A tyrosine on one of the target's strands is the landmark of this site, with a glutamate, a leucine and a helix nearby. The target is a DUF2958 domain-containing protein from Anaerolineae, possibly a single domain of it, and the binder is a nanobody. All structures and outcomes here are predictions, untested by experiment.

Target: MDMLAQVKFFTPDSNWTWYATKFDGQDIFFGLVAGLEVELGYFSLSELQEVRGPWGLPIERDLHFEPQTLRVLIKKHKHERLRQISCSKLKMK

Starting nanobody: QVQLQESGGGLVQPGGSLRLSCAASGSTDSINSMGWYRQVPGKERELVATISSYGRTFFADSARGRFTISRGNAKNTVYLQMNNLKPEDTAVYYCWSAGIDETFWETWGQGTQVTVSS

Folding the sequences together gives this model.
Amino acid sequence: MDMLAQVKFFTPDSNWTWYATKFDGQDIFFGLVAGLEVELGYFSLSELQEVRGPWGLPIERDLHFEPQTLRVLIKKHKHERLRQISCSKLKMK
Amino acid sequence: QVQLQESGGGLVQPGGSLRLSCAASGSTDSINSMGWYRQVPGKERELVATISSYGRTFFADSARGRFTISRGNAKNTVYLQMNNLKPEDTAVYYCWSAGIDETFWETWGQGTQVTVSS
């Protein structure tokens, strides 16, 4: 069964994204974390609120995010990572 | 398909320690995250701790500071070190694993009993 991500958080001054499919009503999300790697796991609302990017900007919620399945989001971010790896191999020529 | 096998449960006195082990077999290359849940009869299963294939850990508040989680060298084994155990830690502990293949998947082991009693 595909899980539906309802909420997206992102760093406005870097390239980290969090998608939440579950929330415990207090602090703990479950979902997809797309940063240096694409990983499933738990993350904390209170910890996200403390994150600051390289320009000191806080994490923002994407108010225009349309709910999407983890399958689509995983494919999206795996494609981005493969593209980044391919660029790196070309630079090593 | 991933199969999980727990070990290391048992009876321990308050303040004691236990180390749980979980070995994964099958399609282990697809594993993205492993961890532990626990369940007291009549209550919902609750998160204890997780560790990603990249080493990022997460702990429930009840476990933070007393428990640690690690993966073995082959990354197909996860360990939960439980210290300063309390009677409220008594539960069946389930190994958990999840991954990103074509889609999200998750599975649990059969569980191992941890009993903390005088």

Numbering is sequential along each chain, with no antibody scheme. At the start, binder Tyr37, Leu47, Thr50 and Phe58 surround that landmark, target Tyr42. CDR2 meets target Glu39, while CDR3 covers the hydrophobic surface around target Phe30 and Leu40. Each step changes the working design and is compared with it.

S33E, Y54G and F104M come first, and together are predicted to weaken binding. No reliable pose emerges. Previously, Ser33 grazed target Leu40, Tyr54 lay against target Glu37 and Glu39, and Phe104 touched target Met3, Phe30, Leu40 and Leu70. A charge beside Leu40 or the loss of either ring could be responsible.

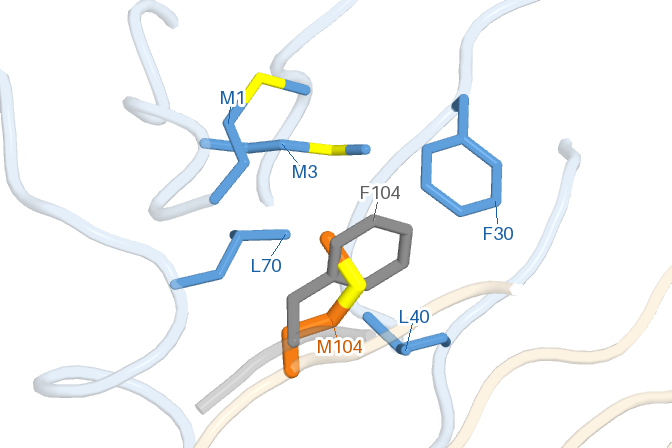
F104M near target Met3, Phe30, Leu40 and Leu70, with the old side chain gray, the new one orange and target residues blue. Here and below, any dashes link polar atoms that lie close in one sampled model; the text follows the consensus of the predictions, so the two can differ.

The combination of T28I, Y54F, F58H and W105E is a poorer predicted binder, and its placement is uncertain. Binder Thr28 and Trp105 had no steady contacts, and Tyr54 loses only a hydroxyl. Phe58 rested on target Ile28, Tyr42 and Phe43, a patch that may suit polar histidine less well.

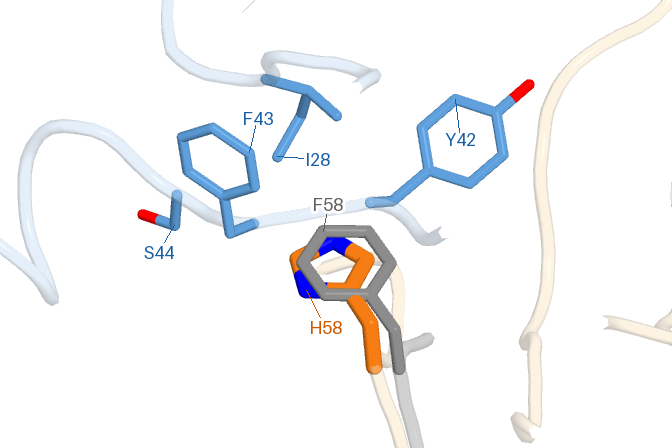
F58H beside target Ile28, Tyr42 and Phe43.

F104Y, alone in CDR3, is expected to help and enters the working design. The ring keeps target Met3, Phe30 and Leu40 but leaves Leu70. The added hydroxyl has no evident partner, so the contacts do not explain the gain.

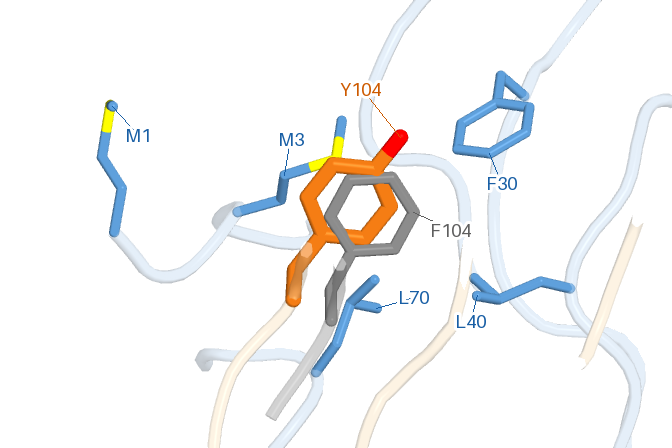
F104Y among target Met3, Phe30, Leu40 and Leu70.

In CDR1, I31N with S33V is predicted to strengthen binding, and both stay. Ile31 had no steady contact, whereas Asn31 hydrogen-bonds to the backbone of target Val38. Val33 settles against target Leu40, a natural hydrophobic partner that serine only brushed. Binder Trp96 also gains target Tyr42, although binder Asn32 loses its hold on Leu40.

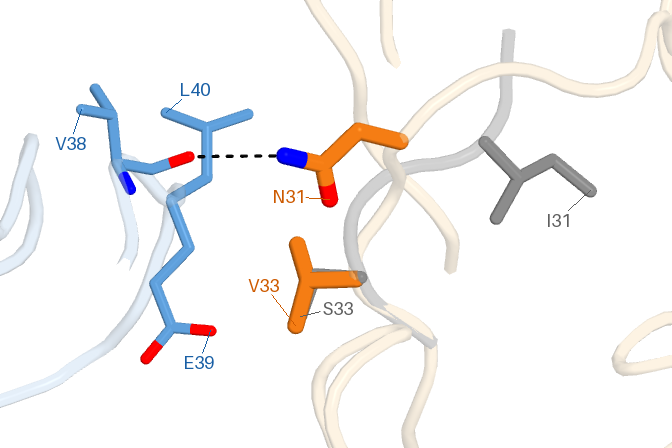
I31N and S33V near target Val38, Glu39 and Leu40, with the old binder laid onto the new pose.

Adding S52T and G99A gives a better predicted binder, which becomes the working design. In CDR2, Thr52 preserves serine's hydrogen bond to target Glu39 and now also rests against that residue, plausibly through its extra methyl. In CDR3, Ala99 only skims target Leu40, as glycine did.

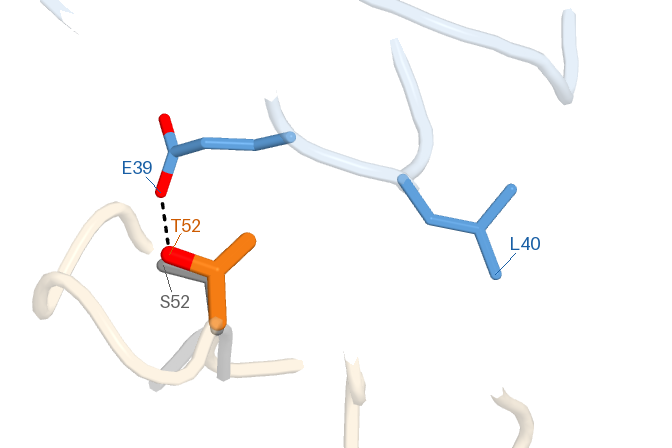
S52T beside target Glu39 and Leu40.

T50S, Y54K, F58Y and Y104R together are expected to hurt badly, and the binder has no dependable pose. Thr50 and Phe58 had flanked target Tyr42, and Tyr54 had covered target Glu37 and Glu39. Arginine at 104 would bring charge to target Met3, Phe30 and Leu40, a likely mismatch, though not one tested alone.

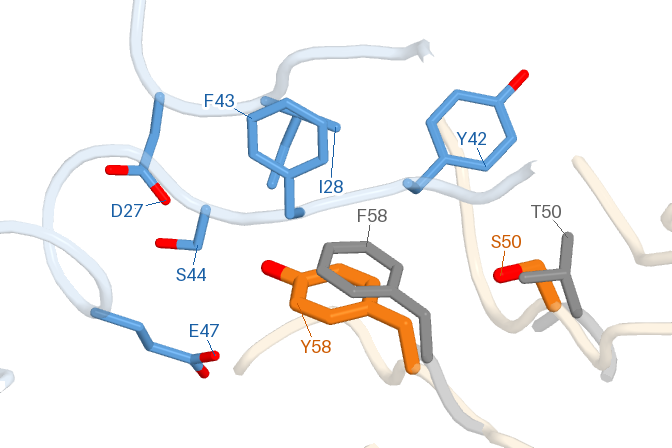
F58Y and T50S around target Ile28, Tyr42 and Phe43.

With Y54R, F58I, A98Y and E102D, the design is a far poorer predicted binder. It cannot be placed confidently. The rings that met target Glu39 and Tyr42 are both gone, and a bulky tyrosine replaces Ala98, which lay just at target Phe30 and Leu40 and may have little room. Glu102 had bonded to target Arg71 through its backbone, which aspartate could in principle still do.

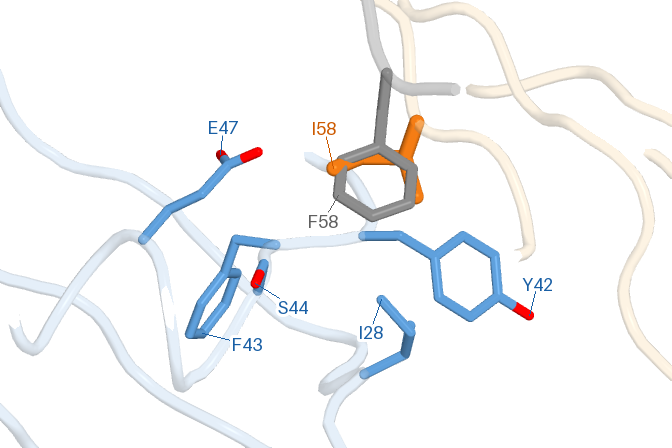
F58I near target Ile28, Tyr42 and Phe43.

N31Y, Y54K, R56D and F58M are predicted to weaken binding sharply, leaving the pose unresolved. Asn31 had only light contacts by now, while Tyr54 and Phe58 again give up their rings. Arg56 had formed a salt bridge with target Glu39 and a hydrogen bond to the target's Tyr42 backbone. Aspartate there would face a like charge, which may contribute.

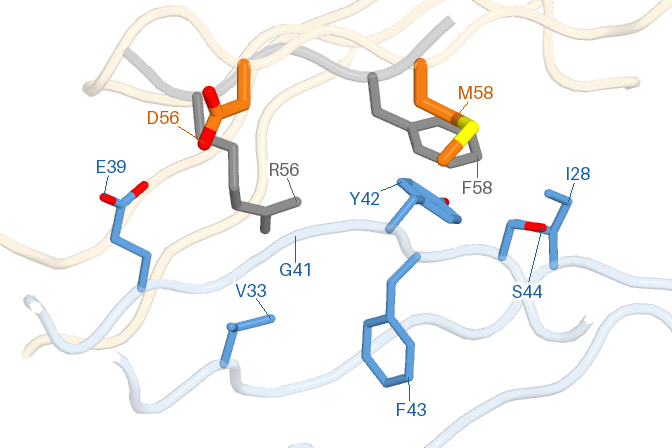
F58M and R56D near target Glu39, Tyr42 and Phe43.

The set R56H, F58L and W96I is also expected to hurt greatly. No trustworthy complex is found. Histidine is shorter than arginine and mostly neutral, so it is unlikely to keep the salt bridge to target Glu39. Aliphatic side chains meanwhile replace two aromatics that touched target Tyr42, including Trp96, which also covered target Phe30.

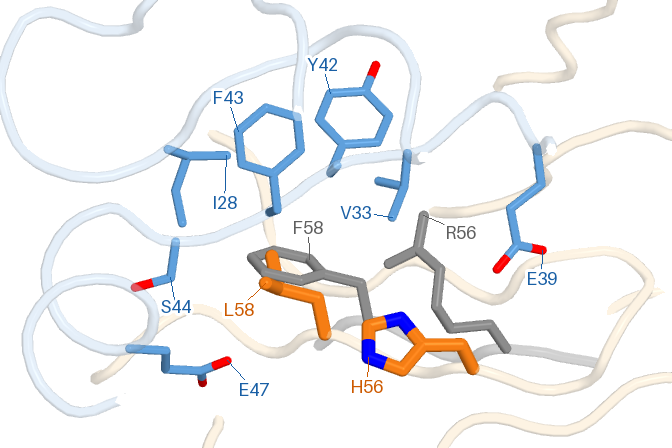
F58L and R56H near target Ile28, Glu39 and Tyr42.

S53G in CDR2 leaves predicted binding about the same and is not kept. Serine had no steady contact, and glycine just reaches target Glu39. The backbone of binder Tyr54 gains a hydrogen bond to that glutamate, without apparent benefit.

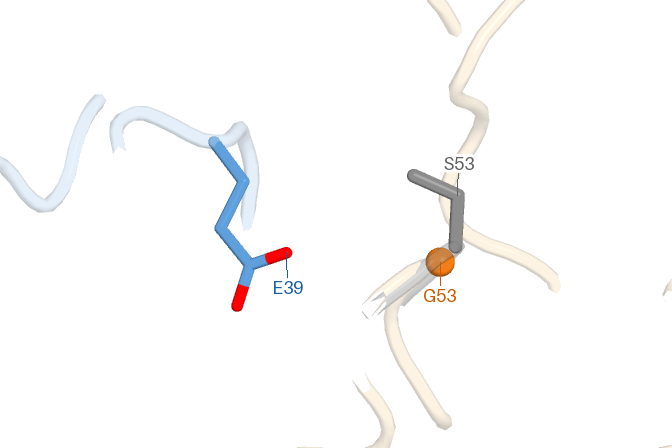
S53G beside target Glu39.

N31I, a return to the original residue, is predicted to weaken binding. Asparagine's light contacts with target Val38, Glu39 and Lys78 disappear, and binder Tyr104 loses target Leu40. This suggests that asparagine suits this partly charged edge and contributed to the earlier CDR1 gain.

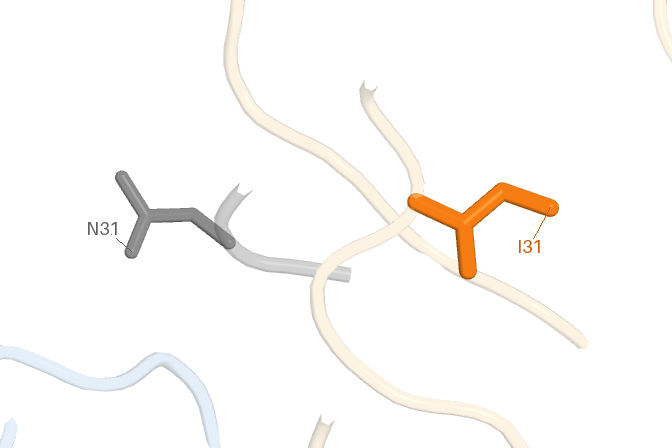
N31I, with the old binder laid onto the new pose and no target residue close enough to draw.

Y54G, I100V and D101E make a better predicted binder, and all three carry forward. Gly54 trades the ring's contact with target Glu37 and Glu39 for a backbone hydrogen bond to Glu39. Val100 keeps isoleucine's partners, target Leu40, Leu70 and Ile74, and adds Arg71, which Glu101 also brushes where aspartate had no steady contact. Binder Val33 gains target Phe30. The credit cannot be divided, but the ring at 54 is evidently dispensable here, despite the first step.

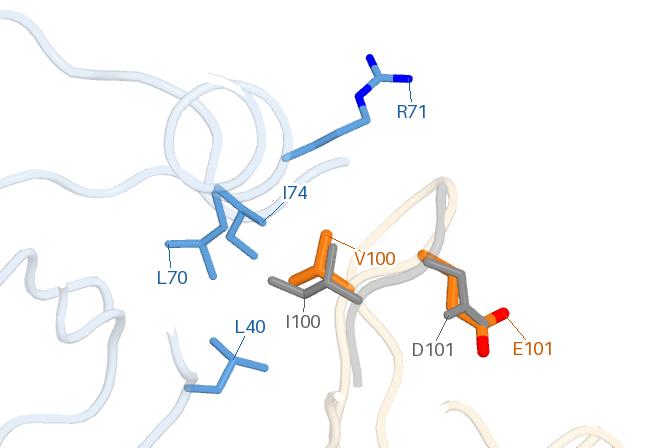
I100V and D101E near target Leu40, Leu70, Arg71 and Ile74.

Pairing V100L with E102W in CDR3 is expected to hurt severely. Of valine's four partners, Leu100 retains only target Leu70. Trp102 makes a backbone hydrogen bond to target Arg71, which glutamate had touched lightly along with target Asp2. Valine and isoleucine branch near the backbone and may fit here better than leucine, though the tryptophan could equally be displacing the loop.

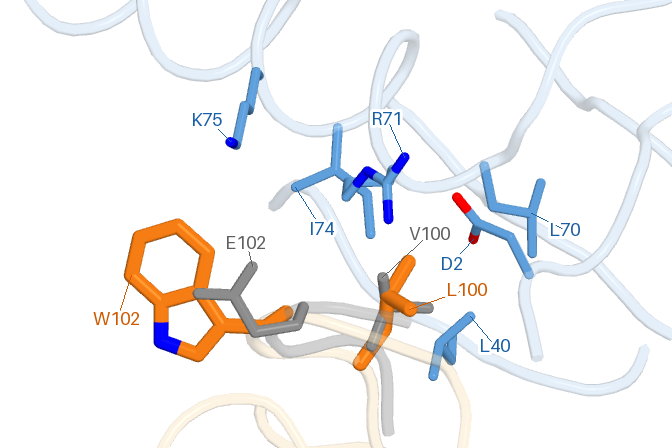
V100L and E102W near target Leu40, Leu70, Arg71 and Ile74.

V33W plus R56H yields a much poorer predicted binder, with no credible pose. Val33 sat against target Phe30 and Leu40, where tryptophan may be too large. Histidine also removes the arginine that paired with target Glu39, so either change could account for the loss.

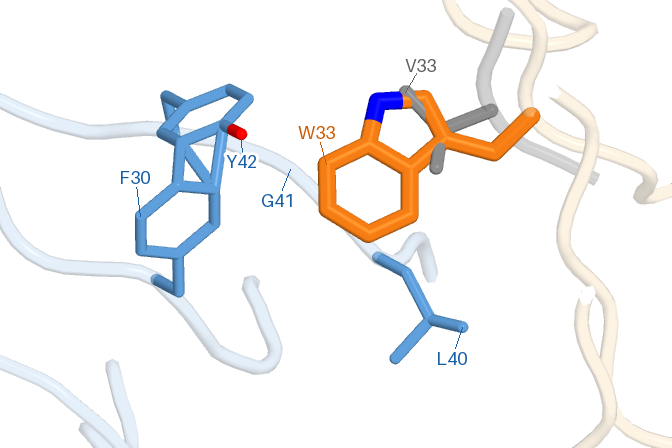
V33W near target Phe30, Leu40 and Tyr42.

T28I, S30D, S53G and W105F are predicted to strengthen binding and join the working design. Binder Asp30 forms a salt bridge with target Lys78, where serine had no steady partner. Binder Asn31 gains a backbone-to-backbone hydrogen bond with target Leu40 and contact with target Ile74. Position 53 still grazes target Glu39, and binder positions 28 and 105 remain without steady contacts. The new charge pair is a plausible cause, but is not isolated.

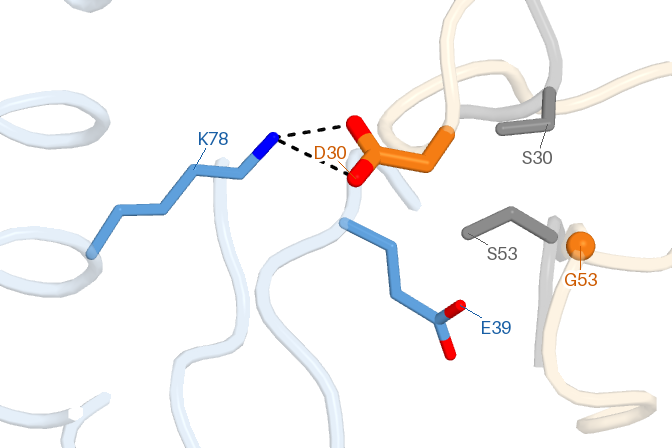
S30D and S53G near target Lys78 and Glu39, with the old binder laid onto the new pose.

N31V with R56I is expected to hurt. Val31 keeps target Ile74 but loses the backbone bond to target Leu40, and binder Val100 and Tyr104 slip off Leu40 too. Ile56 only brushes target Glu39, giving up arginine's salt bridge and its contact with target Trp16. Both positions appear to need their polar side chains, though only 31 has been changed alone.

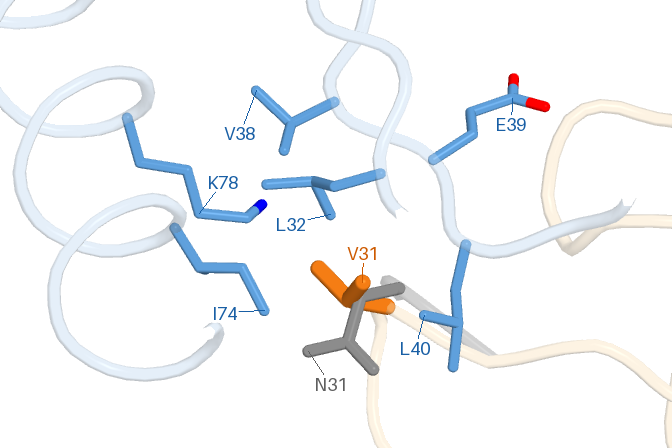
N31V near target Val38, Leu40 and Ile74.

F58M and W96Y are predicted to weaken binding greatly. Met58 keeps target Ile28 and Tyr42 but loses Phe43. Tyr96 hydrogen-bonds to target Tyr42, in place of tryptophan's contact with both Phe30 and Tyr42. The new bond seemingly cannot make up for the lost aromatic surface.

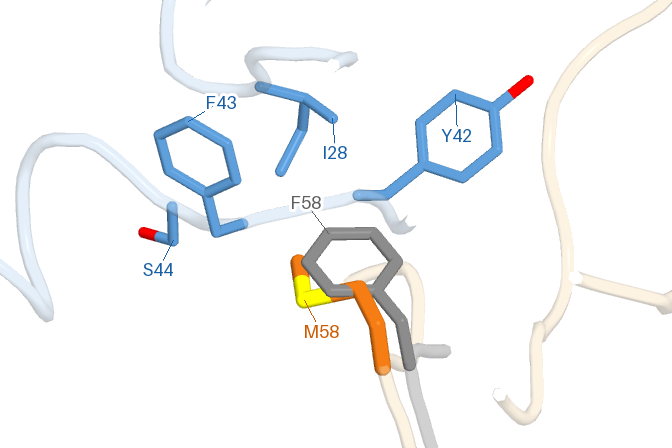
F58M beside target Ile28, Tyr42 and Phe43.

Y104I alone makes a far poorer predicted binder. Isoleucine keeps target Met3 and Phe30 but exchanges Leu40 for Leu70, and the salt bridge from binder Glu106 to target Lys22 disappears. Since phenylalanine and tyrosine both reached Leu40, a broad ring seems to matter more than hydrophobicity alone.

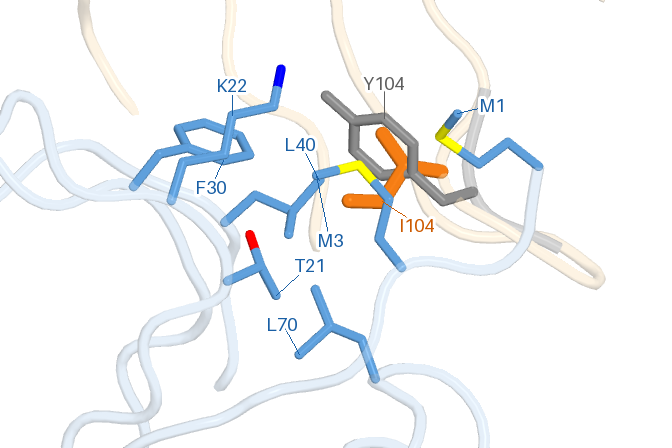
Y104I among target Met3, Lys22, Phe30, Leu40 and Leu70.

The best design is the one formed by adding T28I, S30D, S53G and W105F. It is a far better predicted binder than the start, with a confidently modelled interface.

Final nanobody: QVQLQESGGGLVQPGGSLRLSCAASGSIDDNNVMGWYRQVPGKERELVATITGGGRTFFADSARGRFTISRGNAKNTVYLQMNNLKPEDTAVYYCWSAAVEETYFETWGQGTQVTVSS

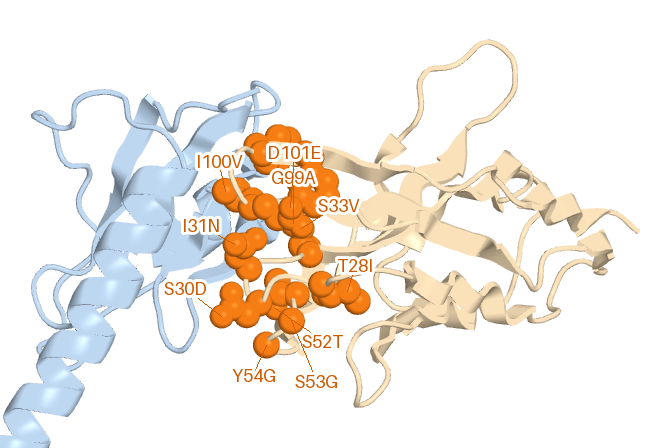
The final complex, with the target pale blue, the binder pale orange and side chains that differ from the start as orange spheres.

The predictions favor aromatic cover for the target's hydrophobic center: binder Tyr104 over Met3, Phe30 and Leu40, Trp96 across Phe30 and Tyr42, and Phe58 against Ile28, Tyr42 and Phe43. Binder Tyr37, Leu47 and Thr50 complete the setting for Tyr42. Compact valines at binder positions 33 and 100 suit the surface around target Leu40. At the edges, the predictions favor polar partners: binder Thr52, Arg56 and the Gly54 backbone for target Glu39, binder Asp30 for target Lys78, binder Glu106 for target Lys22, and asparagine at binder position 31.

They disfavor isoleucine at binder positions 104 and 31, each tested alone. With less certainty, because these changes came in groups, they argue against replacing Phe58, Trp96 or Arg56, putting bulk or charge at binder position 33, enlarging Ala98, and pairing leucine at 100 with tryptophan at 102.